Design review of a nanobody against a bacterial DNA polymerase beta domain protein

This site on a bacterial DNA polymerase beta domain protein region poses a problem of mixed chemistry. Its largely helical surface sets small residues and leucines among lysines, arginine and glutamates, so a binder has to cover nonpolar surface while accommodating charges of both signs.

Target sequence: MERKIIKEVIERVLKSAGVEIDKLILFGSRARGDYKKYSDWDLLIVTKKGLSRKERQKLAHLIRKELAEYFIDGDIIIKSEEEIQKRKDVIGSIIKSAVKEGVIL

Starting nanobody sequence: QVQLVETGGGLVQAGGSLRLSCATSGFTVSDSQTGWYRQAPGKERELVASINILGSTDYADSVKGRFTISRDNAKNTISLEMNSLKPDDTAVYYCNILLVKGGLKQNWGQGTQVTVSS

The predicted pose of the binder on its target:
């Protein structure tokens, strides 16, 4: 239920920005199944092309705002395919954990 | 409730200028893809200019270099500055938003008439 809403909101926002998504990864407690009722939804959005810091901040803000209409509290990280490739094997990185252990939505 | 009201249309001589304004309510203009379309009698509605949530603009080839779309978040307005107007620009001009909420549904104003005489 929430996973479908999350995917639809993110796809709508990115389409309105002309930003092509590669994949959407749910990670953290919601992916592992050890979440509390009010736990955040940890989300990694992988884009085809790189985005500036201001662009990422705008998209994350709008996504959080839209998810809040459905009572979903989202922690949004946006990275390009290239950025993911550079960090997927970095020990201790949240990117490595999300890529290795997350659920693709 | 989303509302869009266009103003600024009128009669103008060829080579003249007009500035259209779209007053909006029920959404934040910078959080939506917004634009201007036009419809001449007997023709289909066509895109004139758009601006997306990241500020990227798109223009119809027929208006490039003459028209400029902008938005003002403080006033919650979308504007179209039209310069070097031609008789072929005669149409009803519509403000449009592509609303993220509700599945990218297009929302339209009532339109404002622009008439360019030779």
């Amino acid at each position: 239920m929430e996973r479908k809403i999350i995917k639809e909101v993110i796809e709508r926002v990115l389409k309105s920005a002309g930003v092509e998504i590669d994949k959407l990864i749910l990670f953290g407690s919601r992916a592992r199944g050890d979440y509390k009722k009010y736990s955040d939804w940890d989300l990694l959005i992988v884009t085809k092309k790189g985005l500036s810091r201001k662009e990422r901040q705008k998209l994350a803000h709008l996504i959080r705002k839209e998810l809040a209409e459905y009572f979903i509290d989202g922690d949004i990280i946006i990275k390009s395919e290239e950025e993911i490739q550079k960090r997927k094997d970095v020990i201790g990185s949240i990117i490595k954990s999300a890529v290795k252990e997350g659920v693709i939505l | 409730q989303v509302q869009l009201v266009e103003t600024g249309g009128g009669l103008v001589q060829a080579g003249g200028s007009l500035r259209l304004s779209c007053a909006t309510s029920g959404f934040t203009v910078s959080d939506s893809q917004t634009g201007w379309y036009r419809q001449a009698p007997g023709k289909e509605r066509e895109l004139v200019a758009s601006i997306n949530i990241l500020g990227s603009t798109d223009y119809a080839d027929s208006v490039k270099g003459r028209f400029t779309i902008s938005r003002d978040n403080a006033k919650n307005t979308i504007s179209l500055e039209m310069n070097s107007l031609k008789p072929d620009d005669t149409a009803v001009y519509y403000c449009n938003i592509l609303l993220v909420k509700g599945g990218l549904k297009q929302n339209w104003g009532q339109g404002t008439q622009v008439t360019v005489s030779s």

All structures and binding outcomes here were computed, and none was measured. Numbering is sequential along each chain and follows no antibody scheme.

In the starting model, the binder's CDR2 residues N52, I53 and L54 gathered around target A17. In CDR1, S30 and D31 met target K58, while CDR3 lay against target R12, V13, K15, E66 and E69. Each variant was made from the running best, initially this design.

The complex with the binder bearing Q33I was predicted to be looser than with the running best. This CDR1 glutamine had only grazed target K15 and S16, and with isoleucine the binder could not be placed reliably. Isoleucine branches right beside the backbone, a shape that may have fitted poorly here.

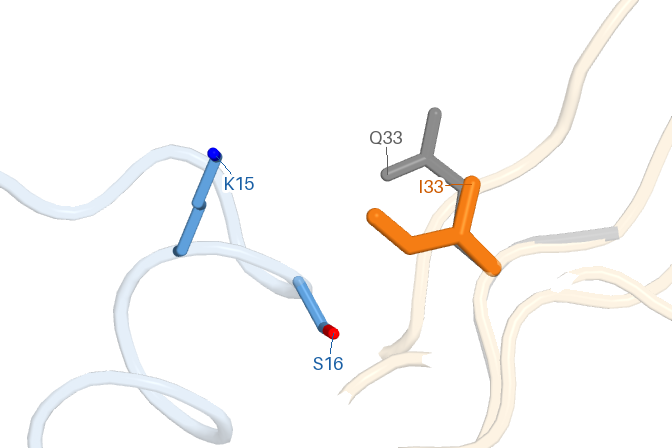
Q33I is laid onto the earlier pose, with the old side chain in gray, the new one in orange and target K15 and S16 in blue. Dashes in these pictures mark polar contacts in a single prediction; the discussion ignores those that don't recur across predictions.

In this binder, I53S was predicted to reduce binding sharply. The CDR2 isoleucine had rested against target S16 and A17, and the serine variant had no dependable binding arrangement. Serine removes most of the hydrocarbon and adds a hydroxyl, which probably left those small target residues poorly covered.

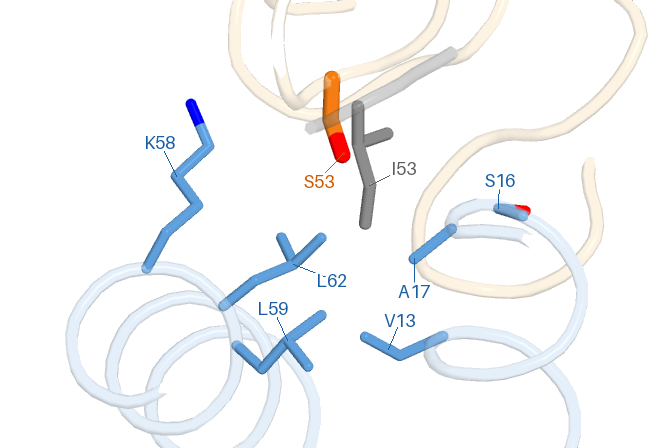
I53S is overlaid on the earlier pose among target V13, S16, A17, K58, L59 and L62.

The computed effect of I53T on binding was negative. Threonine keeps the branching of isoleucine but is shorter and partly polar, and again the binder's position was uncertain. The loss was milder than with serine, suggesting that the extra methyl group made up some of the packing against target S16 and A17.

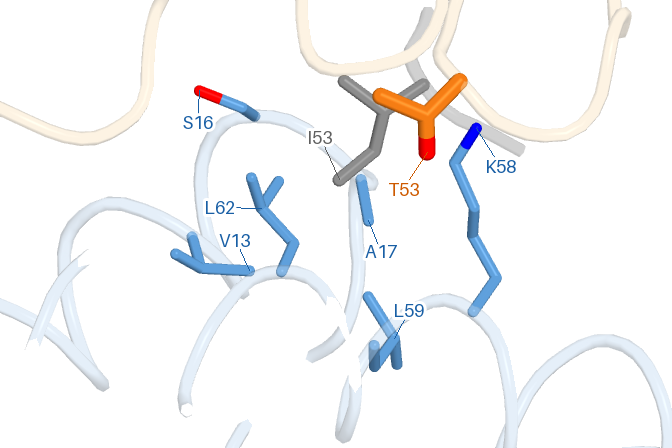
I53T is overlaid on the earlier pose near target S16, A17, K58 and L62.

The Q106R variant roughly matched the running best in predicted binding. Neither glutamine nor arginine at this CDR3 position kept up a contact with the target, so the added charge had no evident partner. Binder I53 lost its packing against target S16 at no apparent cost. The change was not kept.

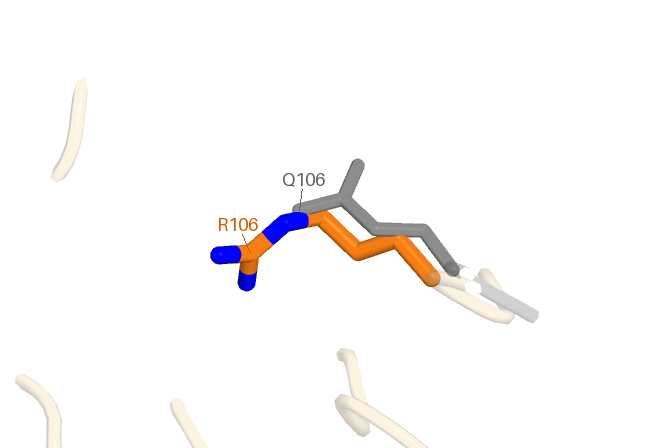
Q106R is shown with no target residue close enough to be drawn.

After T28S, the binder was expected to have about the same affinity as the running best. This CDR1 position made no lasting target contact with either side chain, which probably explains why losing a methyl group mattered little. The starting design remained the running best.

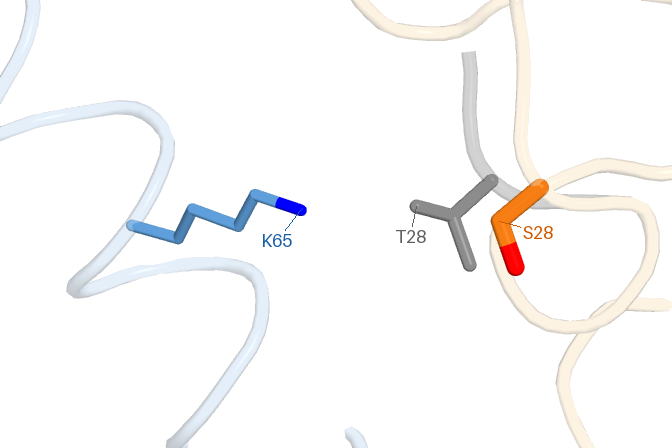
T28S is shown with target K65.

For I53F, the predicted outcome was a loss of affinity. Packing against target S16 and A17 gave way to a complex that could not be modelled with confidence. Phenylalanine is nonpolar, but its broad, rigid ring may have been too bulky. Taken with serine and threonine, it suggested that this position depended on fit as well as hydrophobicity.

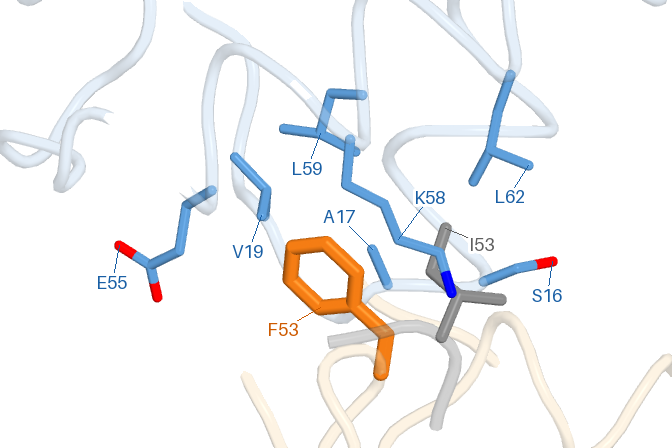
I53F is shown among target S16, A17, V19, E55, K58, L59 and L62.

With Q33L, the modelled complex was likely tighter than with the running best. Where glutamine had brushed target K15 and S16, leucine settled against S16. The CDR3 contacts shifted too. Binder L99 gained packing with target K15, and binder K101 with target R12 and E66, while binder V100 lost its backbone hydrogen bond to target R12 and its packing with V13 and E66. Since the similarly nonpolar isoleucine had fared worse, leucine's shape, branching farther from the backbone, probably mattered. Q33L was carried forward.

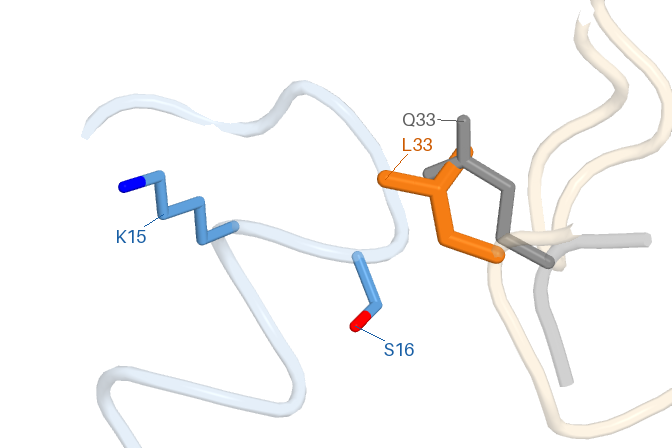
Q33L is shown beside target K15 and S16.

In this binder, D31K was predicted to weaken binding greatly. In the running best, this CDR1 aspartate lay against target L62, and in the starting model it had also formed salt bridges with target K58 and K65. The lysine variant yielded no trustworthy placement. Repulsion from those target lysines is a plausible cause.

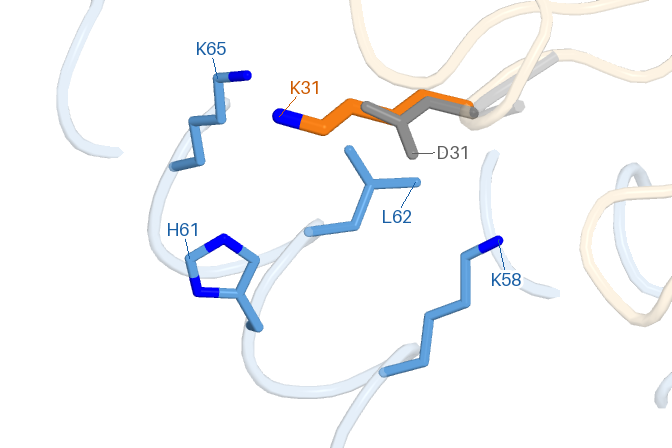
D31K is overlaid on the earlier pose near target K58, H61, L62 and K65.

The predicted effect of N52T on binding was positive. The CDR2 asparagine had touched target A17 and hydrogen bonded to its backbone, whereas threonine kept only the packing. Next door, binder I53 exchanged a contact with target L59 for contacts with K58 and L62. The compact threonine may have let the loop seat itself well enough to outweigh the lost hydrogen bond. The running best now carried Q33L/N52T.

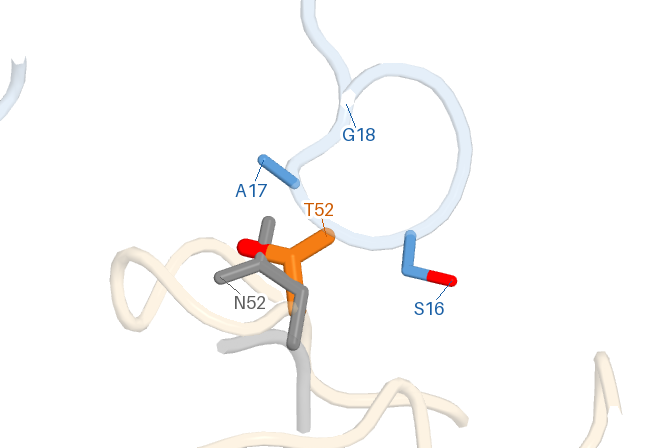
N52T is shown beside target S16, A17 and G18.

The I53N variant fell far below the running best in predicted binding. By now the isoleucine bridged target S16, A17, K58 and L62, and its backbone was hydrogen bonded to that of S16. With asparagine, no reliable complex emerged. A polar amide is costly to bury without partners, and it was probably a poor substitute for hydrocarbon between these two stretches of helix.

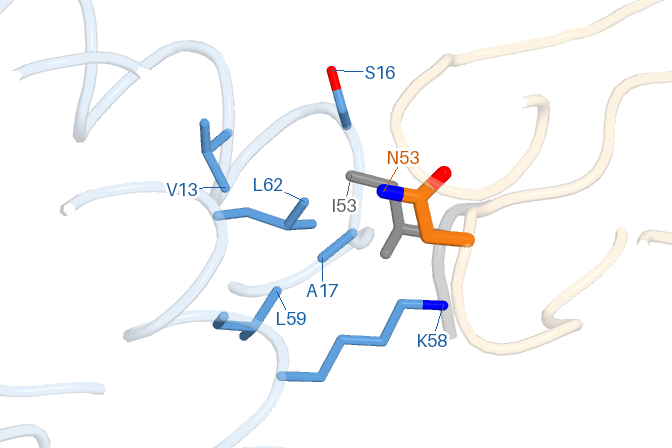
I53N is overlaid on the earlier pose near target S16, A17, K58, L59 and L62.

After L54I, the binder was expected to lose affinity relative to the running best. Both side chains at this CDR2 position contacted target A17, E55 and L59. The difference appeared at binder I53, which gave up target K58 and L62 and returned to L59, reversing the shift seen with N52T. Moving the branch point may therefore have disturbed the neighbouring residue's fit.

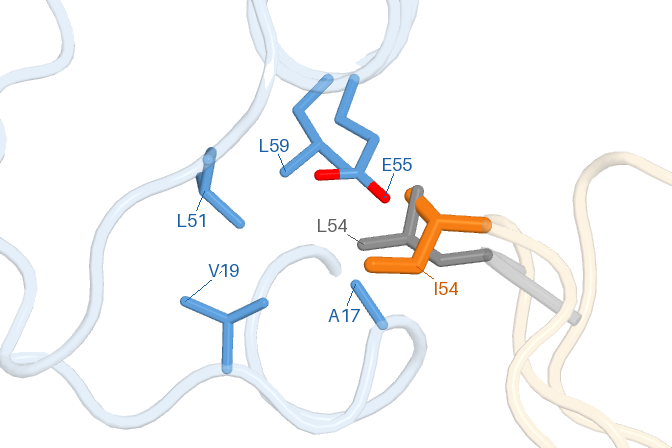
L54I is shown among target A17, V19, L51, E55 and L59.

For S30P, the predicted outcome was a large loss of affinity. The backbone of this CDR1 serine had hydrogen bonded to target K58, and the proline variant could not be positioned with any certainty. Proline restricts the backbone and lacks an amide hydrogen, so it may have distorted the loop that presented both this bond and binder D31.

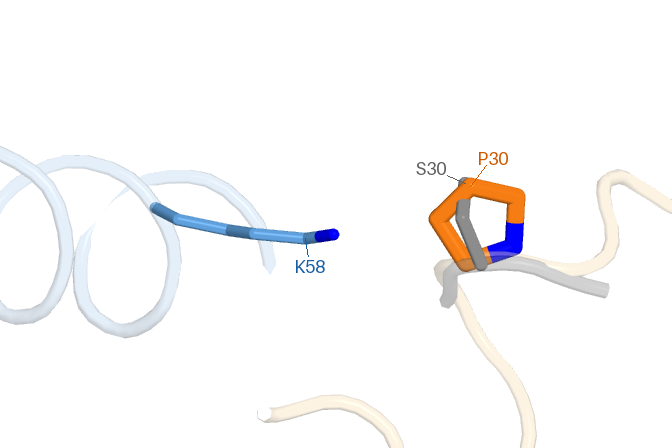
S30P is overlaid on the earlier pose beside target K58.

The complex with the binder bearing L54V was predicted to be much looser than with the running best. Valine retained leucine's contacts with target A17 and E55 but no longer reached L59. Binder I53 picked up target L59 and lost K58. Valine branches like isoleucine but is a carbon shorter, so its larger penalty suggested that reach mattered in addition to shape.

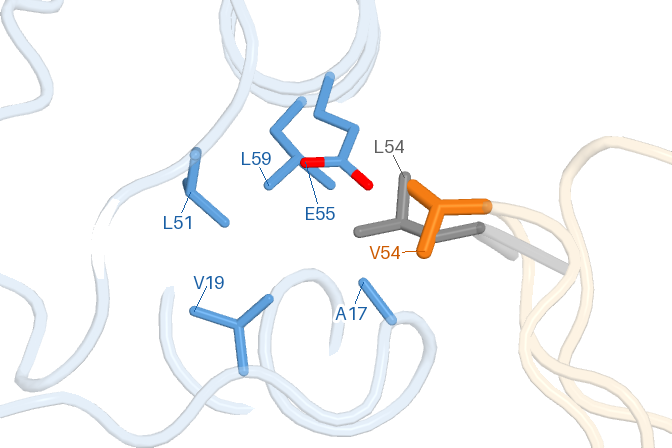
L54V is shown among target A17, V19, L51, E55 and L59.

In this binder, D31L reduced predicted binding. The aspartate of the running best formed a salt bridge with target K58 and lay against L62. Leucine only skimmed those two residues, and binder I53 also lost its contact with target L62. The penalty was smaller than for D31K, consistent with removing an attraction without introducing a repulsion, although the two changes were made on different backgrounds.

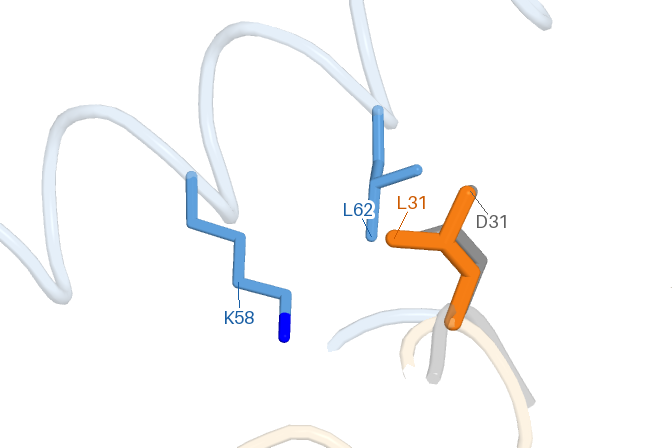
D31L is shown beside target K58 and L62.

The computed effect of G103R on binding was positive. Neither glycine nor arginine at this CDR3 position held a steady contact with the target, so direct contacts did not explain the gain. Elsewhere, binder R71 was no longer close to the like charge of target K58. Relief of that repulsion or a less flexible loop may have helped, though both ideas are conjecture. G103R joined Q33L/N52T in the running best.

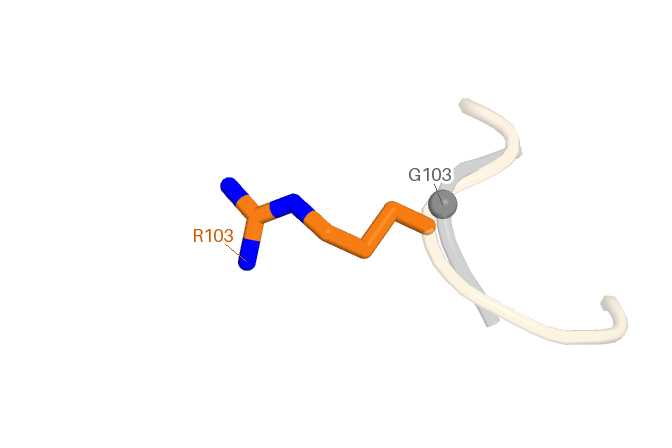
G103R is shown with no target residue close enough to be drawn.

The T52D variant underperformed the running best by a wide margin in predicted binding. Threonine had sat against target A17, and aspartate left the binder without a well-defined placement. The similarly sized but neutral asparagine had been accommodated here, which points to the cost of burying a negative charge against alanine and the nearby backbone. Threonine was retained.

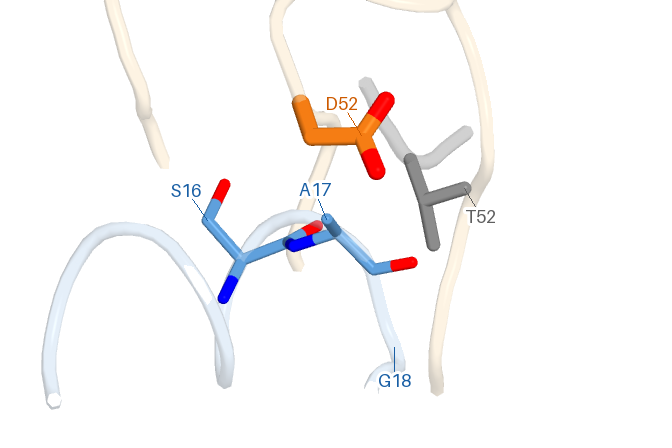
T52D is overlaid on the earlier pose beside target S16, A17 and G18.

The best design overall carried Q33L/N52T/G103R. It was predicted to bind far better than the starting design, and its interface was modelled with confidence.

Final nanobody sequence: QVQLVETGGGLVQAGGSLRLSCATSGFTVSDSLTGWYRQAPGKERELVASITILGSTDYADSVKGRFTISRDNAKNTISLEMNSLKPDDTAVYYCNILLVKGRLKQNWGQGTQVTVSS

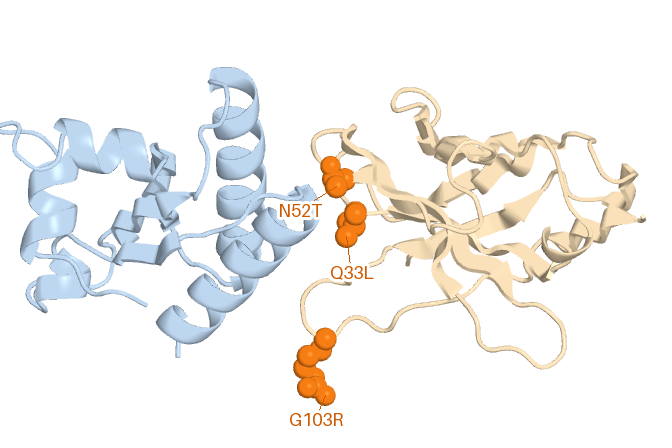
The whole final complex is shown with the target in pale blue, the binder in pale orange and the side chains changed by Q33L/N52T/G103R as orange spheres.

For this target, the predictions favored a closely fitted, mostly aliphatic patch over S16 and A17 that extended to E55, K58, L59 and L62. On the binder, that meant a compact, neutral threonine at 52, isoleucine at 53, a leucine at 54 long enough to reach target L59, and leucine at 33 against target S16. Around this patch, they favored aspartate at binder position 31, paired with target K58, and a backbone at 30 able to hydrogen bond to the same lysine.

In CDR3, binder L99 lay against target R12 and K15, while binder K101 contacted target R12 and E66 and formed a salt bridge with E69, although neither position was varied. Arginine was preferred to glycine at binder position 103 for reasons that remained unclear, and the changes tried at 28 and 106 made little difference. The predictions argued against proline at 30, a positive or nonpolar replacement at 31, negative charge at 52, polar or aromatic side chains at 53 and a shorter one at 54. They also argued against treating leucine and isoleucine as interchangeable, since leucine was preferred at both 33 and 54.